Client: The target is transcription factor Pcc1 from Ascoidea rubescens DSM 1968: MSFTSSLTLNIPFQLQNQASIALKTLSVDPILRPDDAKVSYLISYISNCHYLHIDLYAISDRVLRVLANNIIASLKTIVECFDEF

The starting antibody Fv, numbered sequentially along each chain, is: VH: DVQLQESGPSLVKPSQTLSLTCSVTGDSIKRNFWSWIRKFPGNRLEYMGYVLIAGLGDYNPSLKSRISITRDTSKNQYYLDLNSVTTEDTATYYCANNYFDYWGQGTLVTVSA VL: DIVLTQSPATLSVTPGNSVSLSCRASQSRRRRLHWYQQKSHESPRLLIKYISQLESGIPSRFSGSGSGTDFTLSINSVETEDFGMYFCQQQYLFLFTFGGGTKLEIK

This is the structural model for those sequences.
């Protein structure tokens, strides 16, 4: 398997359960074509901040861009919900 | 240890394009969002926008018609292009990661005839 | 769009006295308000994140408070190293807005 394109996102959250909810929310949507892309999630606590680490891998920059755009759109919704409630 | 360093011209004529480079060491620009910020005379800060990957970024609405932020992962650099500058674009320009843990030193760009 | 109004624009203080800096947001974004310090000839430095969480390595004389649209940075017993600019910043999604800043200067 040759994933030649990659991107890492490190999203800070104030609370551990926010990072956890974000991970669970994003994980509901499985990769449509697993031969074409892979996403992995990890939560960490670094410098008094909770991070959701998102590693994206894809067979091309085009596939990576579509994957990243979808994840960012979901993150915007998730973060907006935390800010309102 | 992550370091960011701005480079580019210190003087640009009105109506031209201001182009700056941010060189990143100690991390890959494939990670996270990478931003440009500027500080005007009088000390006001303005967030300009970020890049994530080619074709995917977002910009301050006030600049959206004339700003472009791009990257070159082979050089571990990202770039600012600001079109049609006026003297009101005179500022110190900073590159930073999008969580503002790491900032460049800043570079003063003067727009003058 | 979020507007952050900081007051006062300039605050003169004798070292040893305590001060409070105000930041007012045009809309409530309860959790994502941060404070930065910028000394002369330096890049901005994060002091406080999420209203009241002190960044690692920042002296405990700094504190943040507030809710809704009104936020305060407090400096207890100002030291000479504290003079400079202070900015509040609000994050909305993945874009940011800075306040106009407060200059803290020696009286």
């Amino acid at each position: 398997m040759s994933f030649t394109s990659s991107l890492t996102l490190n999203i800070p959250f104030q609370l551990q359960n926010q990072a956890s909810i974000a991970l669970k929310t994003l994980s509901v949507d499985p990769i449509l074509r697993p031969d074409d892309a892979k996403v992995s999630y990890l939560i960490s606590y670094i410098s008094n901040c909770h991070y959701l680490h998102i590693d994206l891998y894809a067979i091309s920059d085009r596939v990576l861009r579509v994957l990243a755009n979808n994840i960012i759109a979901s993150l915007k919704t998730i973060v907006e919900c935390f800010d309102e409630f | 240890d992550v370091q960011l360093q701005e480079s580019g011209p210190s003087l640009v004529k009105p109506s031209q394009t201001l182009s700056l480079t941010c060189s990143v060491t100690g991390d890959s620009i494939k990670r996270n969002f990478w931003s440009w910020i500027r500080k005007f005379p009088g000390n006001r800060l303005e967030y300009m926008g970020y890049v994530l990957i080619a074709g995917l970024g977002d910009y301050n609405p006030s600049l959206k018609s004339r700003i472009s932020i791009t990257r070159d992962t082979s050089k571990n650099q990202y770039y600012l292009d600001l079109n049609s500058v006026t003297t009101e674009d005179t500022a110190t320009y900073y590159c930073a990661n999008n969580y503002f843990d790491y900032w460049g030193q800043g570079t003063l760009v003067t727009v003058s005839a | 769009d979020i507007v952050l109004t900081q007051s006062p624009a300039t605050l003169s203080v004798t070292p040893g006295n305590s001060v409070s800096l105000s930041c007012r947001a045009s809309q409530s974004r309860r959790r994502r308000l941060h404070w930065y310090q910028q000394k002369s000839h330096e890049s901005p430095r994060l002091l406080i994140k999420y209203i009241s969480q002190l960044e690692s390595g920042i002296p405990s004389r700094f504190s943040g408070s507030g809710s809704g649209t009104d936020f305060t940075l407090s400096i207890n017993s100002v030291e000479t190293e504290d003079f400079g600019m202070y900015f509040c910043q609000q994050q909305y999604l993945f874009l940011f807005t800075f306040g106009g800043g407060t200059k803290l200067e020696i009286k």

Consultant: Every structure and effect here comes from a computer prediction of the interface, not from measurement.

Client: Imagine swapping VH Tyr99 to Arg and VL Tyr92 to Asp. How would affinity compare?

Consultant: Predicted affinity is far lower, with no reliable pose. In the parent, our best design so far, Tyr99 rests on target Pro12 and hydrogen-bonds to the target's Asn10 backbone, while Tyr92 bonds to target Glu80. Arg lacks the ring, and Asp may repel that glutamate.

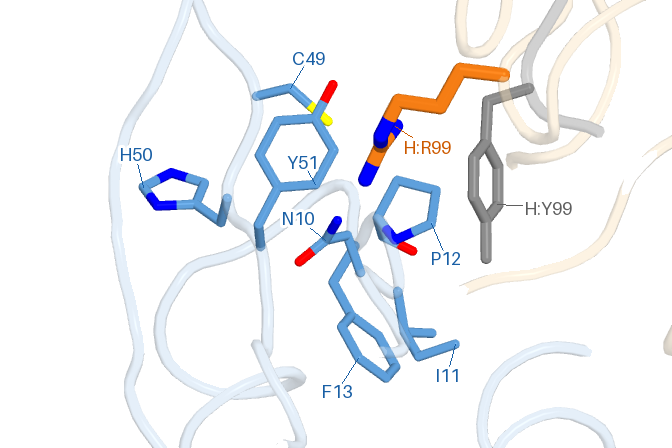
VH Tyr99 to Arg near Asn10 and Pro12, with the old side chain gray, the new one orange and target residues blue. In every panel, a dashed line is a polar contact in that particular model; the text follows the consensus of the predictions, so the two can differ.

Client: Is VH Leu52 to Phe with VH Leu56 to Gly harmful or helpful?

Consultant: Very harmful, the prediction says, and the pose becomes uncertain. Leu52 fits against target Leu7, Leu9 and Ile72, where Phe may be too bulky. Gly removes the side chain covering target Ala68 and Asn69.

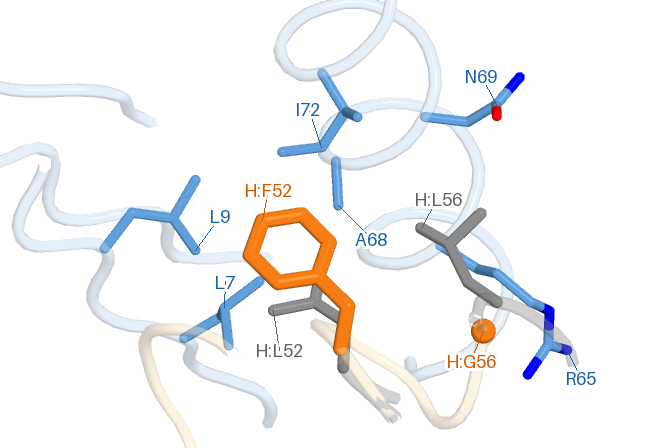
VH Leu52 to Phe and Leu56 to Gly by target Leu7, Ala68 and Ile72.

Client: Does VL Tyr50 to Thr with VL Phe94 to Ile strengthen or weaken binding?

Consultant: It is predicted to weaken it greatly, leaving no dependable pose. Tyr50 lies against target Phe13 and Gln14, and Phe94 against target Ile11 and Ile72. Ile is still hydrophobic but may not fill the ring's space.

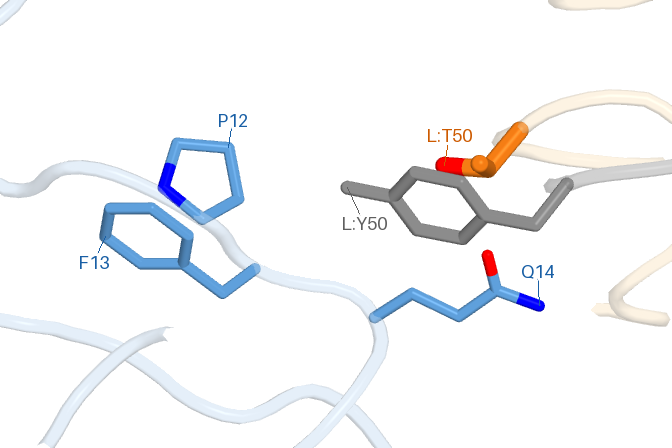
VL Tyr50 to Thr beside target Phe13 and Gln14.

Client: I need to at least match the parent. Does VH Lys30 to Asn with VL Phe94 to Gln manage that?

Consultant: No, its predicted binding falls short, and its placement is uncertain. Lys30 bonds backbone to backbone with target Thr8, which Asn could also do, so I suspect polar Gln on Phe94's hydrophobic patch.

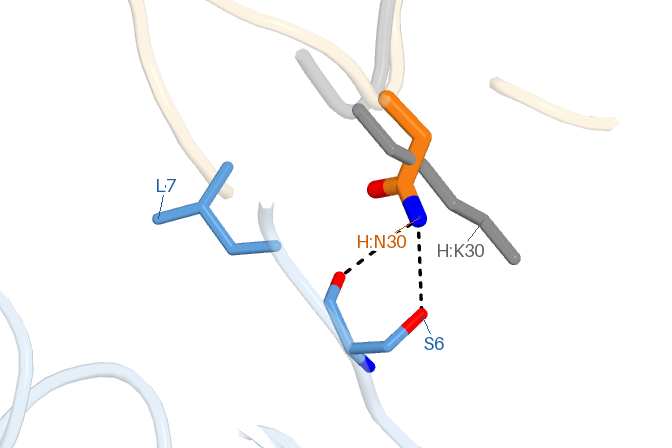
VH Lys30 to Asn near target Ser6 and Leu7.

Client: How would affinity change with VH Arg31 to Met, VH Leu52 to Tyr and VL Tyr92 to Thr?

Consultant: It is expected to drop steeply, with no settled pose. Arg31 leans on target Thr8, as Met plausibly could. But another ring may crowd Leu52's site, and Thr is probably too short to reach target Glu80.

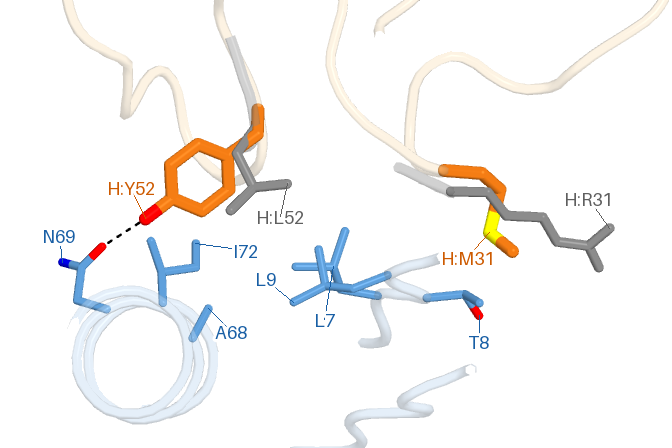
VH Leu52 to Tyr and Arg31 to Met by target Leu7, Thr8 and Ile72.

Client: Do VH Tyr99 to Phe and VL Arg30 to Lys help or harm?

Consultant: They help in the model, giving a new parent. Phe keeps the contact with target Pro12 but loses the Asn10 hydrogen bond, suggesting the ring matters more. Arg30 grazes target Asp83, and Lys, still positive, also brushes target Glu84. These small changes don't clearly explain the gain.

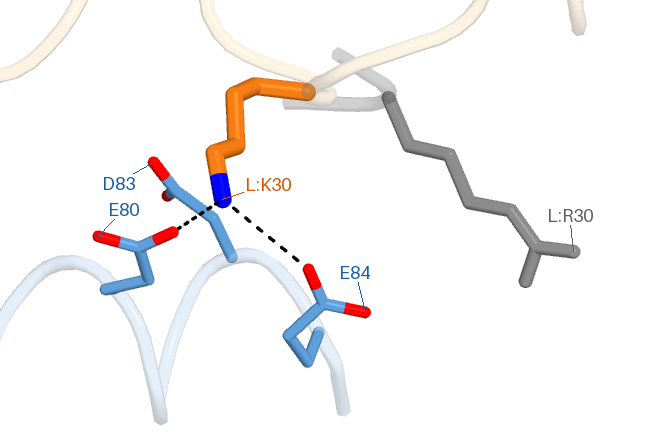
VL Arg30 to Lys near target Asp83 and Glu84.

Client: Is binding stronger or weaker with VH Lys30 to Thr and VL Phe94 to Gln?

Consultant: Much weaker, by prediction, with no trustworthy pose. Lys30 still pairs with the target's Thr8 backbone, while Phe94 now sits against target Ile72, Leu75 and Lys76. Gln again looks ill-suited there, though neither swap is tested alone.

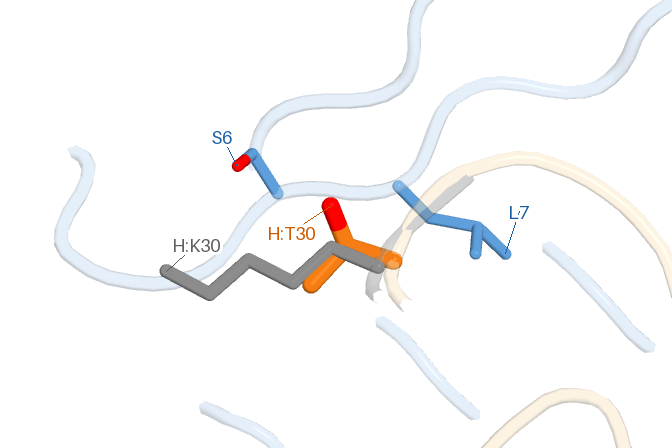
VH Lys30 to Thr near target Ser6 and Leu7.

Client: Does VH Leu56 to Ser with VH Phe99 to Gly keep up with the parent?

Consultant: No, computed binding is weaker and the pose doubtful. Leu56 covers target Arg65, Ala68 and Asn69, and Phe99 covers target Pro12. Shrinking both probably buries less surface.

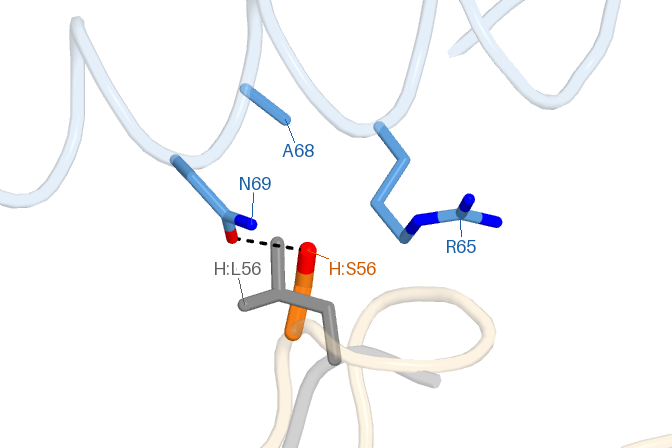
VH Leu56 to Ser beside target Arg65, Ala68 and Asn69.

Client: Suppose we swap VH Ile53 to Leu and VL Leu93 to Ser. What happens to affinity?

Consultant: Predicted affinity rises, and both carry forward. Leu53 keeps Ile's contacts with target Leu7, Leu64 and Arg65, perhaps fitting better. Ser93 only skims target Lys76 and Glu80, where Leu pressed on Lys76, and VL Tyr92 loses its hydrogen bond to Glu80. A polar residue may suit those charged neighbours.

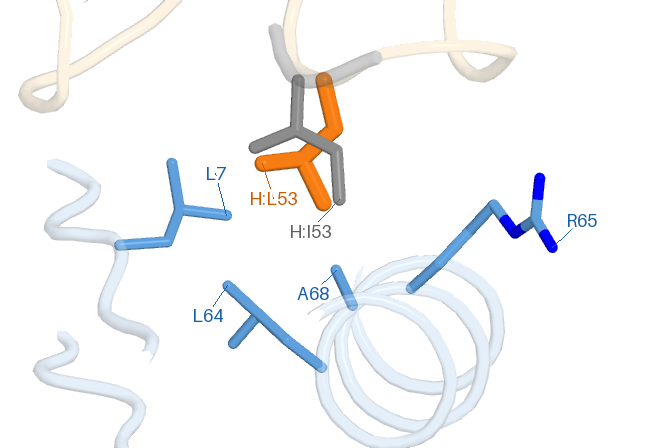
VH Ile53 to Leu among target Leu7, Leu64 and Arg65.

Client: Are VL Arg31 to Leu and VL Ser93 to Asn harmful or helpful?

Consultant: Roughly neutral in the prediction, so the parent stays. Position 31 trades contact with target Gln14 for a faint touch on target Asp83, while Asn93 sits more closely against target Lys76. The effects may be small or may cancel.

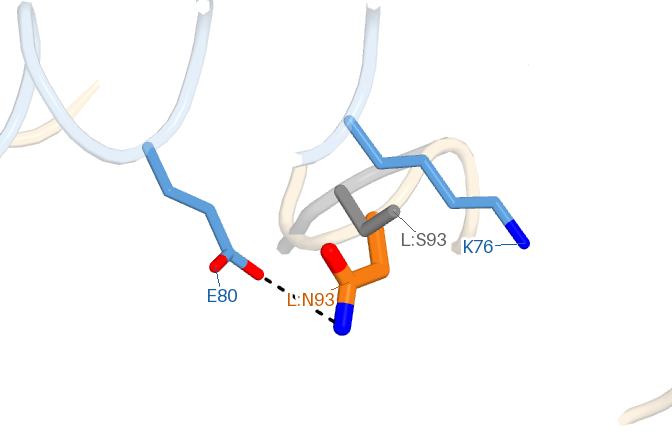
VL Ser93 to Asn by target Lys76 and Glu80.

Client: Do VH Phe33 to Tyr, Leu53 to Ile and Ala54 to Ser strengthen or weaken binding?

Consultant: They are predicted to weaken it sharply, with no credible pose. Ile53 restores the starting residue by target Leu7 and Leu64, and Ala54 hardly meets target Arg65. My suspect is Tyr33, which may bury a hydroxyl where Phe meets target Leu9 and Ile72.

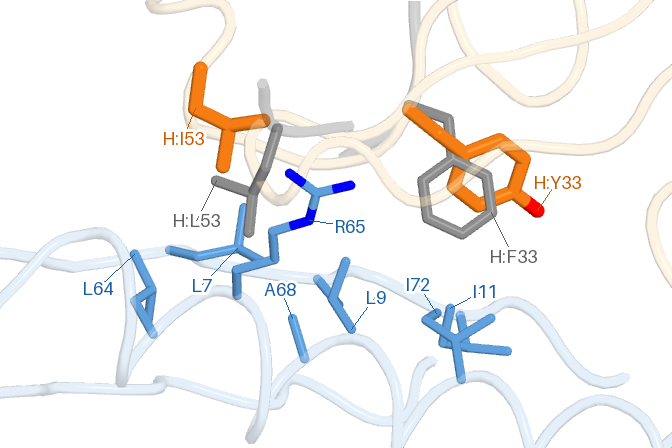
VH Leu53 to Ile and Phe33 to Tyr by target Leu7, Leu9 and Ile72.

Client: Would VH Arg31 to Ile, Ala54 to Glu and Phe99 to Tyr be at least as good as the parent?

Consultant: Yes, the model puts it ahead, and it becomes the parent. Ile31 keeps the contact with target Thr8, and such branched residues often suit strand pairing. Glu54 may complement target Arg65's charge but, like Ala, only grazes it. Tyr99 stays on target Pro12 without regaining its hydrogen bond. Elsewhere, VL Ser93 settles against target Glu80 and VL Arg31 leaves target Gln14. No single cause stands out.

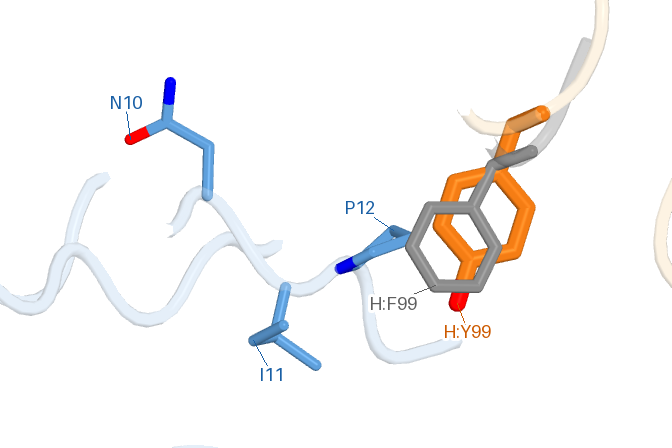
VH Phe99 to Tyr beside target Asn10 and Pro12.

Client: Picture VH Gly55 to Ile with VL Tyr92 to Leu. Where does affinity land?

Consultant: Far lower, as computed. Ile55 makes fuller contact with target Arg65 than Gly does, but Leu92 gives up Tyr's contact with target Glu80 and just brushes target Asp83. That loss may be costly, or the VH loop may need glycine's flexibility.

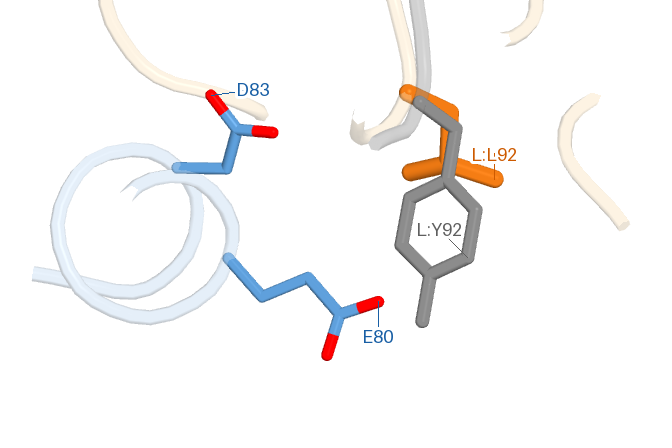
VL Tyr92 to Leu near target Glu80 and Asp83.

Client: Does VL Ser93 to Asp with VL Phe94 to Tyr help or hurt?

Consultant: It is predicted to hurt badly, and the pose is unresolved. Ser93 touches target Glu80, which could repel Asp. Phe94 nestles against target Ile11, Leu75 and Lys76, a largely nonpolar site that may reject a hydroxyl.

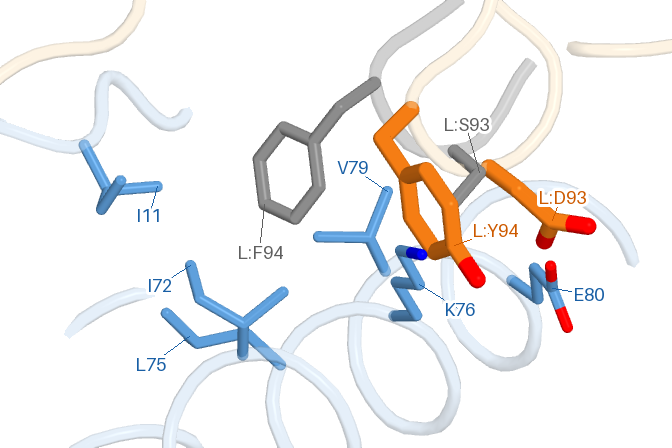
VL Phe94 to Tyr and Ser93 to Asp by target Leu75, Lys76 and Glu80.

Client: Would VL Tyr50 to Pro and VL Leu54 to Tyr tighten or loosen binding?

Consultant: They are predicted to tighten it, and both join the parent. Pro50 retains only a trace of Tyr's contact with target Gln14, and neither residue at 54 steadily touches the target. Elsewhere, VL Arg29 gains salt bridges to target Glu80 and Asp83. VL Arg32 loses its bridge to Asp83, and VL Ser93 and Phe94 part from target Glu80 and Ile11, respectively. The benefit may be indirect, through repositioned loops.

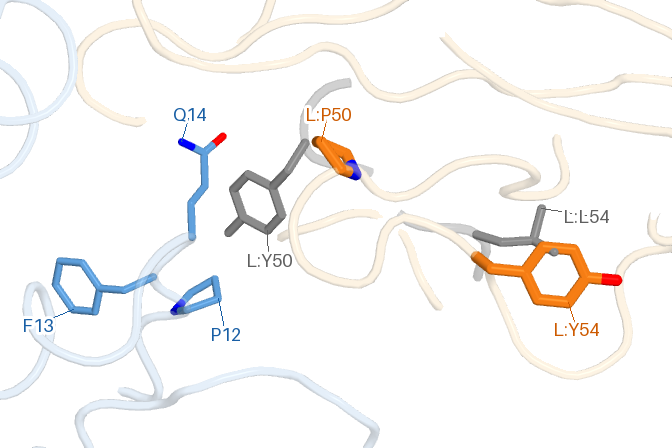
VL Tyr50 to Pro and Leu54 to Tyr, with target Phe13 and Gln14.

Client: Does VH Lys30 to Thr with VL Arg29 to Ile meet the parent's standard?

Consultant: No, predicted binding falls far short, without a reliable pose. Ile cannot form Arg29's salt bridges to target Glu80 and Asp83. Thr might also disturb Lys30's backbone pairing with target Thr8.

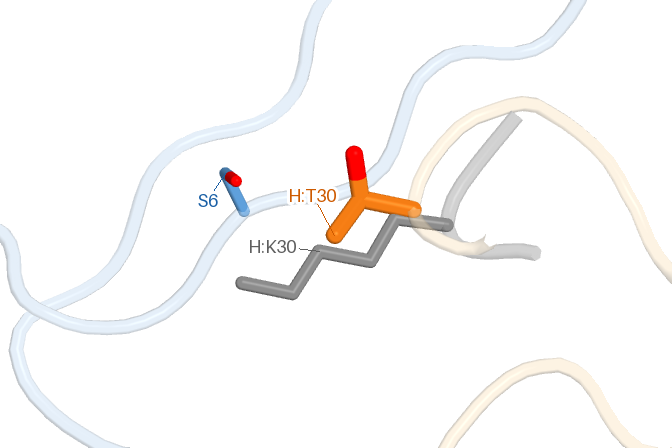
VH Lys30 to Thr near target Ser6.

Client: How would affinity compare with VH Gly55 to Trp, VL Pro50 to Gly and VL Ile51 to Asn?

Consultant: It is modelled as much lower, with the placement unclear. Trp may crowd Gly55's spot beside target Arg65. Gly could loosen the loop where Pro50 skims target Gln14, and Asn removes Ile51's hydrophobic contact with target Phe13, Gln14 and Cys49.

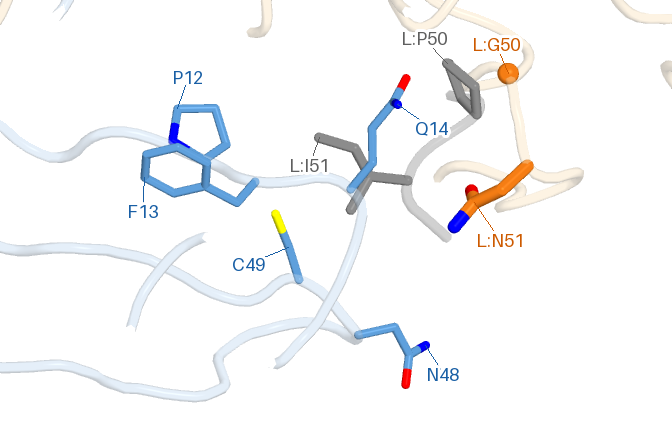
VL Ile51 to Asn and Pro50 to Gly by target Phe13, Gln14 and Cys49.

Client: Is VH Gly55 to Tyr with VH Asp58 to Trp helpful or harmful?

Consultant: Strongly harmful in the prediction, with no convincing pose. Trp cannot keep Asp58's salt bridge to target Lys76, and Tyr again adds bulk beside target Arg65.

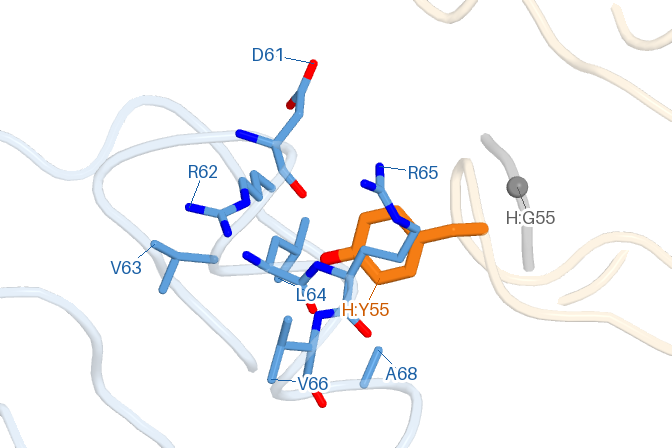
VH Gly55 to Tyr near target Leu64 and Arg65.

Client: Which design is best overall?

Consultant: The parent from the step that introduces VL Pro50. It carries VH Ile31, Leu53 and Glu54, and VL Lys30, Pro50, Tyr54 and Ser93. It is predicted to bind far better than the start, with a confidently modelled interface: VH: DVQLQESGPSLVKPSQTLSLTCSVTGDSIKINFWSWIRKFPGNRLEYMGYVLLEGLGDYNPSLKSRISITRDTSKNQYYLDLNSVTTEDTATYYCANNYFDYWGQGTLVTVSA VL: DIVLTQSPATLSVTPGNSVSLSCRASQSRKRRLHWYQQKSHESPRLLIKPISQYESGIPSRFSGSGSGTDFTLSINSVETEDFGMYFCQQQYSFLFTFGGGTKLEIK

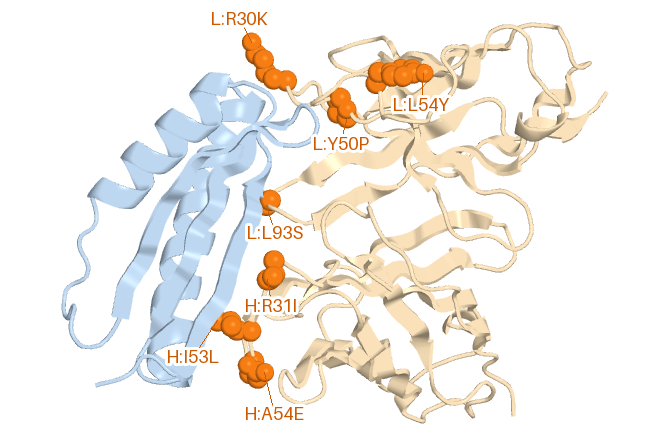
The final complex, with the target pale blue, the binder pale orange and side chains differing from the start as orange spheres.

Client: What does this target want from a binder?

Consultant: The predictions favor backbone pairing of VH Lys30 and Asn32 with the target's Thr8 to Asn10 strand, backed by hydrophobic packing. That means VH Phe33 and leucines at VH 52, 53 and 56 against target Leu7, Leu9 and the Leu64 to Ile72 stretch of helix. They also favor an aromatic ring at VH 99 on target Pro12, VL Ile51 by target Phe13, and VL Phe94 against target Leu75, Lys76 and Val79.

Around these, they favor complementary charges: VH Asp58 for target Lys76, and basic residues at VL 29 to 31 near target Glu80 and Asp83, though Leu is tolerated at 31. Beside Glu80, they prefer Tyr at VL 92 and a small, uncharged polar residue at VL 93.

They disfavor rings at VH 52, bulk at VH 55, small residues at VH 56, added polarity at VH 33 or VL 51 and 94, and acids at VL 92 or 93. Every step combines swaps, so each preference is an inference.